# Fitting a minibinder to a rubrerythrin-domain protein

Trp134 is the only tryptophan at the binding site of this target, a rubrerythrin diiron-binding domain-containing protein from Bacillales. Its sequence is: MHYYAINNRGQQSVLSNQILKAINGEYTAIHCYGEIIQMAPSQKVREVVTEIRQDEIRHFETFSQVYQQLTGTQPQIEKQPSCPHSYVDAIKAAFIDEQETVDFYYDIASGTSDSTIQSAFKRAAADEQNHAVWFLYFLMGHQ

The starting minibinder has 68 residues: QELSVEEMKEAIREFARLAAAGLRGSPEMAELWAIFERNPDTLPEAAQSMPPEELRPFNRAMRDYLKQ

The target's tryptophan shares a helix with Val133, Leu136, Tyr137 and Met140. Another helical stretch runs from nonpolar Phe95 and Ile96 to acidic Glu100 and Asp103. Every mutation below is in the binder, and residues numbered above 68 belong to the target. Each step is compared with the parent, the best design so far. All structures and binding effects are computed, not measured.

## Tyrosine in place of Asn59, alanine in place of Lys67

Predicted affinity following these mutations turns out lower. In helix 4 of the parent, Asn59 rests on Phe95 and hydrogen-bonds to Gln99, while Lys67 lies against Ile96 and pairs with Glu100. Alanine cannot keep that salt bridge and tyrosine may crowd its site, but the variant has no reliable placement to confirm either.

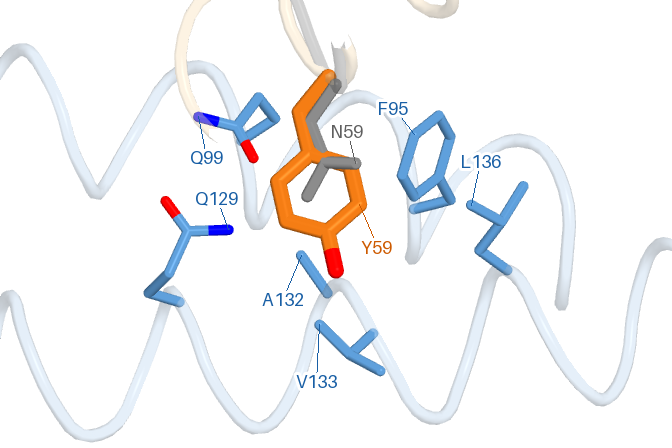
Tyrosine in place of Asn59 near Phe95 and Gln99, overlaid on the parent's pose, with the old side chain gray, the new orange and target residues blue. Only one of the repeated predictions is pictured each time, with dashes for its possible hydrogen bonds; the text goes by what most predictions agree on, which may be fewer bonds.

## Tyrosine in place of Lys67

This variant is predicted to underperform the parent. Its binding geometry is uncertain, but losing the positive charge beside Glu100 is a plausible cause.

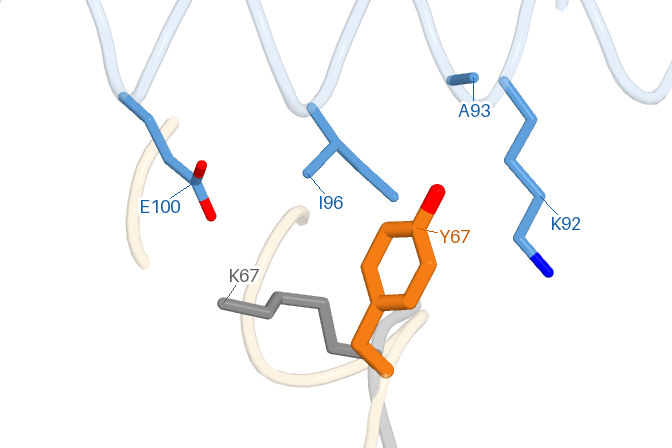
Tyrosine in place of Lys67 near Ile96 and Glu100, overlaid on the parent's pose.

## Valine in place of Arg60, glutamine in place of Met62

The pair compromises computed affinity. Arg60 forms a salt bridge with Asp103, and Met62 covers Phe95 and Leu136. Removing the charge or bringing an amide to nonpolar surface could each be costly, though the variant cannot be placed dependably.

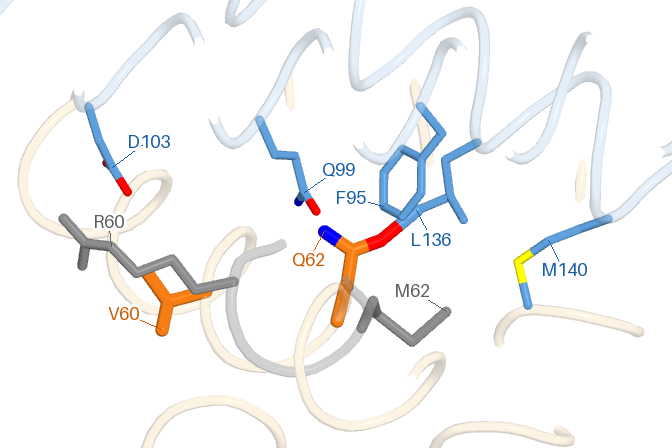
Valine in place of Arg60 and glutamine in place of Met62, with Phe95, Asp103 and Leu136.

## Lysine in place of Arg63

The prediction is essentially no change in affinity. Arg63 lies across Ile96 and Glu100 and pairs with Asp103. Lysine gives up that salt bridge but adds contact with Phe95 and Gln99, apparently an even trade. The parent stays.

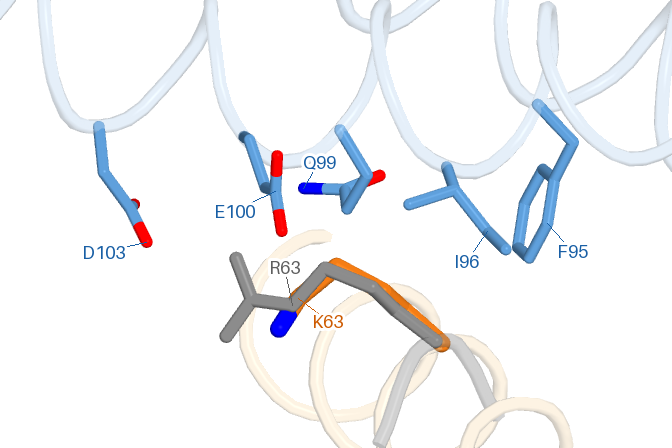
Lysine in place of Arg63, with Phe95, Glu100 and Asp103.

## Tyrosine in place of Arg63, tryptophan in place of Leu66

Of parent and variant, neither is predicted to bind better. Aromatic rings replace the arginine paired with Asp103 and the leucine touching Lys92, Phe95 and Leu139. Without a trustworthy pose the tie is unexplained, and neither mutation is kept.

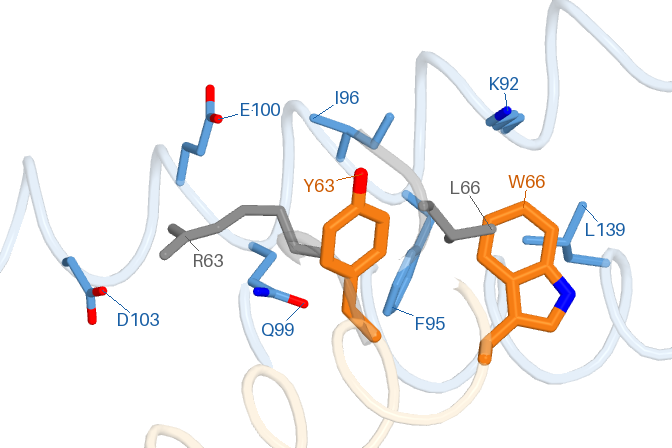
Tyrosine in place of Arg63 and tryptophan in place of Leu66, with Phe95, Asp103 and Leu139.

## Methionine in place of Leu55, proline in place of Leu66

Modelled affinity turns out lower. Leu55 only grazes Gln129 and Val133, whereas Leu66 sits against Phe95. Proline lacks a backbone amide hydrogen and may distort helix 4, but the pose is unresolved and neither mutation is tested alone.

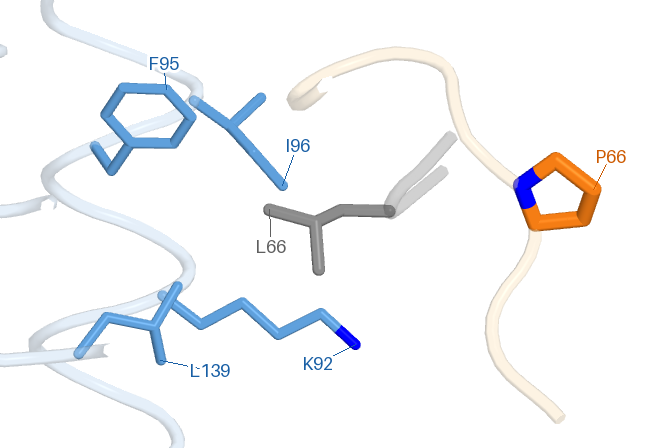
Proline in place of Leu66 near Lys92, Phe95 and Leu139, overlaid on the parent's pose.

## Glutamine in place of Glu37, leucine in place of Asn59

This variant is predicted to outperform the parent by far, and takes its place. Leu59 gives up the hydrogen bond to Gln99, keeps Phe95 and reaches Gln129 and Val133. In helix 2, Gln37 brushes Met140, where glutamate has no steady contact.

Elsewhere, the binder's Phe36 meets Met140, Phe58 meets Leu136, and the Pro52 backbone accepts a hydrogen bond from Gln129. Leucine probably suits the nonpolar surface between Phe95 and Val133 better than an amide does, although this step cannot divide the credit.

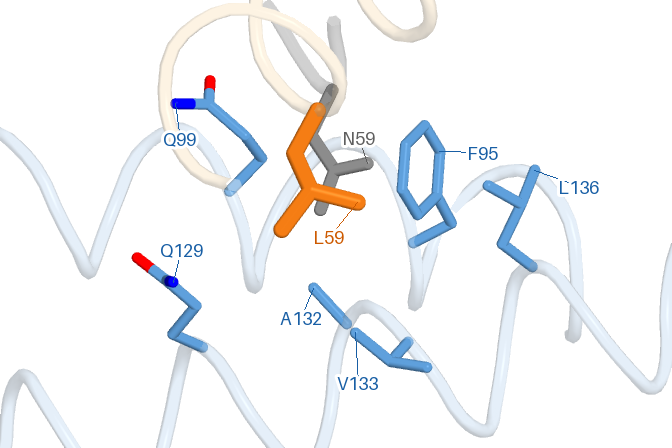
Leucine in place of Asn59, with Phe95, Gln129 and Val133.

## Tyrosines in place of Leu55 and Arg56

These mutations severely compromise predicted affinity. Leu55 makes little contact, but Arg56 pairs with Asp103 and leans on Tyr106. Lost charge or added bulk may be responsible; the new rings cannot be located with confidence.

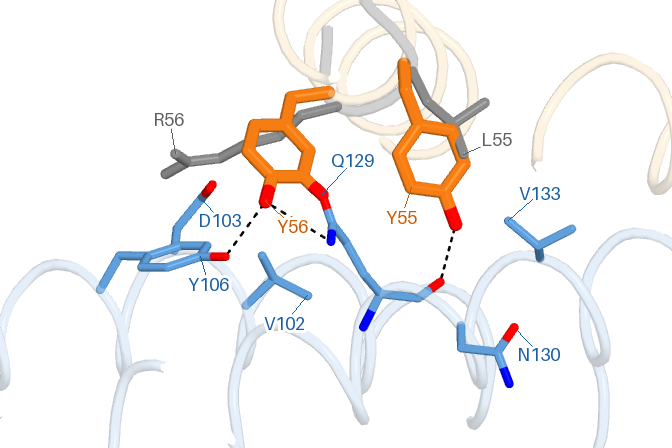
Tyrosines in place of Leu55 and Arg56, with Asp103, Tyr106 and Gln129.

## Threonine in place of Pro52, isoleucine in place of Arg63

The prediction is a loss of affinity. Thr52 merely skims Tyr106, and the backbone hydrogen bond to Gln129 disappears. Ile63 fits against Phe95, Ile96 and Gln99 but cannot reproduce arginine's hydrogen bond to Gln99 or salt bridge to Asp103. Leu59 also leaves Gln129 and Val133, suggesting that helix 4 sits less well.

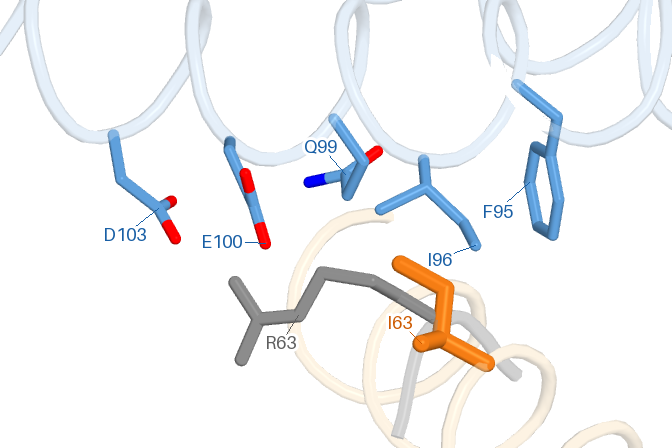
Isoleucine in place of Arg63, with Ile96, Gln99 and Asp103.

## Proline in place of Val5, arginine in place of Lys67

Neither design is expected to be the better binder, so the parent stays. Position 5, in helix 1, has no steady target contact before or after. Arg67 preserves the contact with Ile96 and the salt bridge to Glu100, suggesting that either long, positive side chain serves.

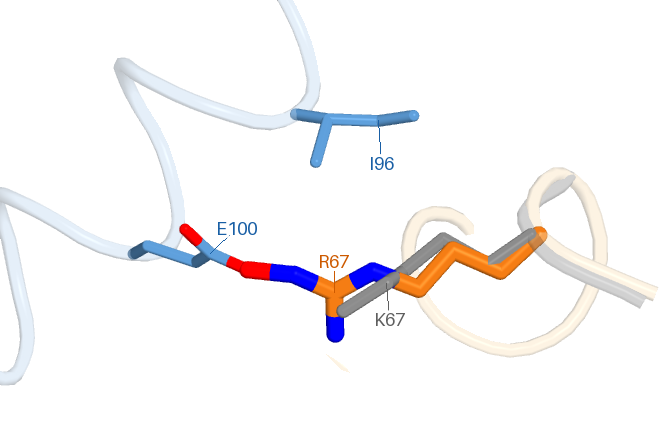
Arginine in place of Lys67, with Ile96 and Glu100.

## Lysine in place of Leu55

Computed affinity following this mutation turns out lower. Lysine touches Gln129 more fully than leucine does, and some contacts appear elsewhere. However, Pro52 loses its hydrogen bond to Gln129, Phe36 leaves Met140, and Pro40 leaves Tyr137. Closer local contact seems to come at the expense of the wider fit.

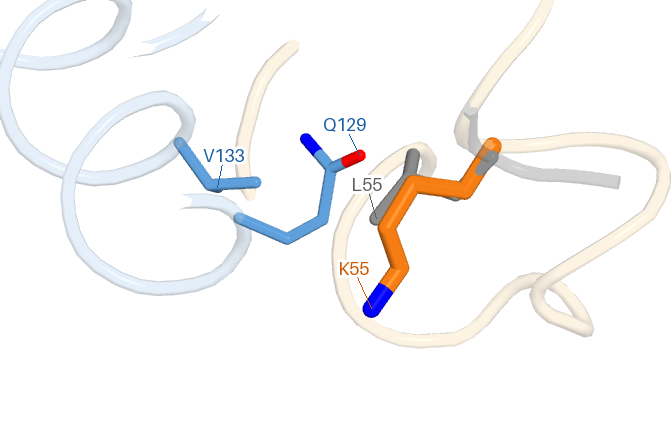
Lysine in place of Leu55, with Gln129 and Val133.

## Lysine in place of Arg63, alongside Gln37 and Leu59

The variant is predicted to outperform the parent and is carried forward. Lysine exchanges arginine's salt bridge with Asp103 for one with Glu100 and adds contact with Phe95. In the starting design the same mutation forms no replacement bridge, which may explain why it only ties there.

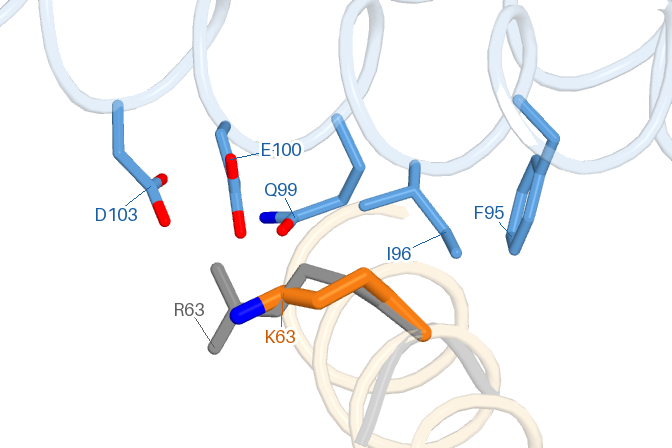
Lysine in place of Arg63, with Phe95, Glu100 and Asp103.

## Phenylalanines in place of Leu43 and Gln48

These helix 3 mutations boost predicted affinity, and both are kept. Phe43 retains leucine's contacts with Leu136 and Met140 and extends to Val133 and Tyr137. Where Gln48 only brushes Trp134, Phe48 lies against Asn130, Val133 and Trp134. The binder's Trp33 also gains Leu136 and Leu139. Broader nonpolar burial plausibly outweighs the lost hydrogen bond from Asp41 to Tyr137.

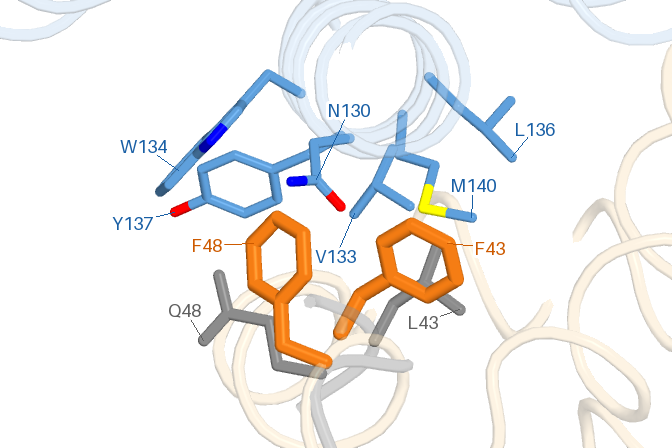
Phenylalanines in place of Leu43 and Gln48, with Val133, Trp134, Tyr137 and Met140.

## Glutamate in place of Gln37, arginine in place of Lys63

Restoring these starting residues brings no appreciable change in predicted affinity, and the parent stays. Glu37 adds a hydrogen bond to its neighbour Gln143, while Arg63 moves the salt bridge from Glu100 back to Asp103. Leu66 gains Leu139 as Leu59 loses Val133, so gains and losses may cancel.

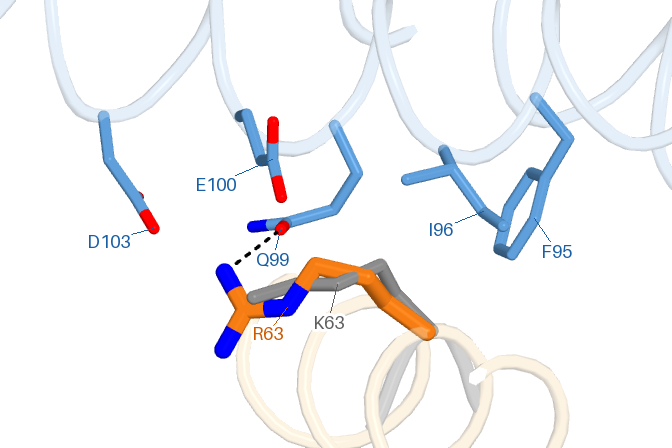
Arginine in place of Lys63, with Gln99, Glu100 and Asp103.

## Isoleucine in place of Ala47, tryptophan in place of Arg56

Of the two designs, the parent is by far the better predicted binder. Ala47 fits against Val133, which the larger isoleucine scarcely touches. Trp56 meets Gln129 instead of Tyr106 and carries no charge. Trp33 loses Leu136 and Leu139, and Pro40 loses Tyr137, suggesting that added bulk shifts the binder.

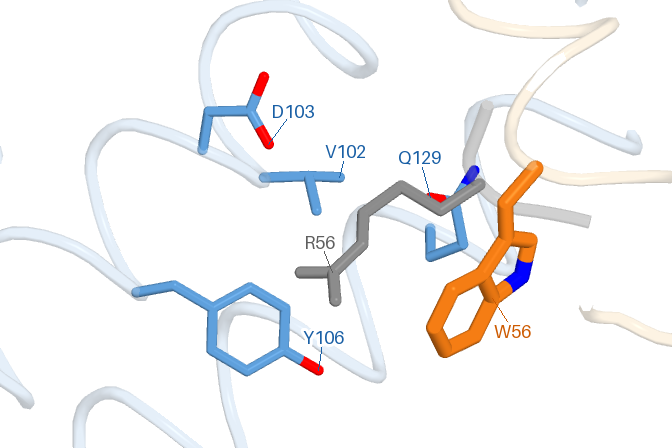
Tryptophan in place of Arg56, with Asp103, Tyr106 and Gln129.

## Leucine in place of Phe48

Modelled affinity turns out about the same, and phenylalanine stays. Leucine reaches the same Asn130, Val133 and Trp134, so this position appears not to require an aromatic ring.

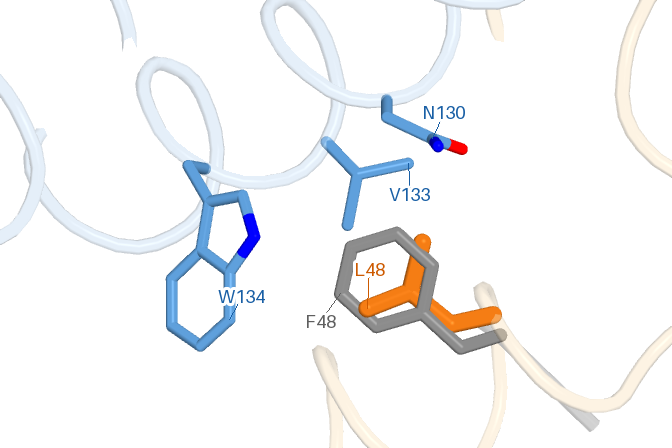
Leucine in place of Phe48, with Asn130, Val133 and Trp134.

## Tryptophan in place of Phe58, tyrosine in place of Leu59

This variant is predicted to underperform the parent by a wide margin. Trp58 keeps Leu136 and adds Met140, while Tyr59 trades Phe95 for Gln99. Along helix 4, Pro52 loses its hydrogen bond to Gln129, Arg56 leaves Tyr106, and Arg60 leaves Gln99. The larger rings may prop the helix out of position.

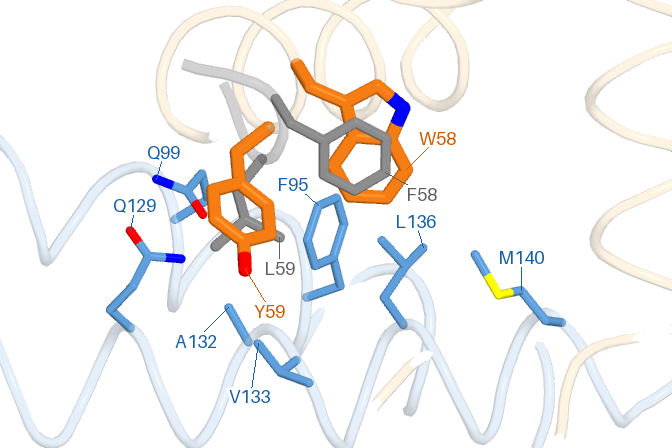
Tryptophan in place of Phe58 and tyrosine in place of Leu59, with Phe95, Gln99, Leu136 and Met140.

## What the target wants from a binder

The best design carries Gln37, Phe43, Phe48, Leu59 and Lys63. It has a confidently modelled interface and is predicted to bind far better than the start: QELSVEEMKEAIREFARLAAAGLRGSPEMAELWAIFQRNPDTFPEAAFSMPPEELRPFLRAMKDYLKQ

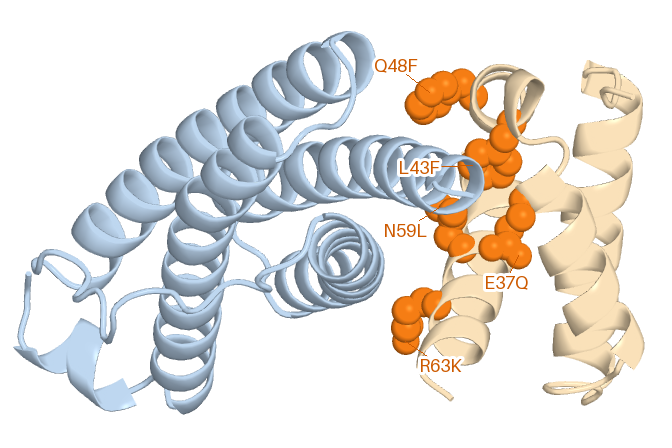
The final complex, with the target pale blue, the binder pale orange and the side chains that differ from the start as orange spheres.

The predictions favor broad nonpolar cover of the target from Val133 to Met140, supplied by the binder's Trp33, Phe36, Pro40, Phe43, Pro44, Ala47 and Phe58, with phenylalanine or leucine at 48. Around the target's Phe95 they favor the medium-sized hydrophobic side chains of Leu59, Met62 and Leu66.

The acidic edge suits long, positive side chains: Arg60 for Asp103, and Lys63 and Lys67 for Glu100, with arginine apparently serving equally at 67. The best design also keeps Arg56 against Tyr106 and the Pro52 backbone bonded to Gln129.

The predictions disfavor lysine at 55 and tyrosine at 67, each tested alone. Aromatics at 56, tyrosine at 59, glutamine at 62 and proline at 66 also look best avoided, though that evidence comes only from paired mutations.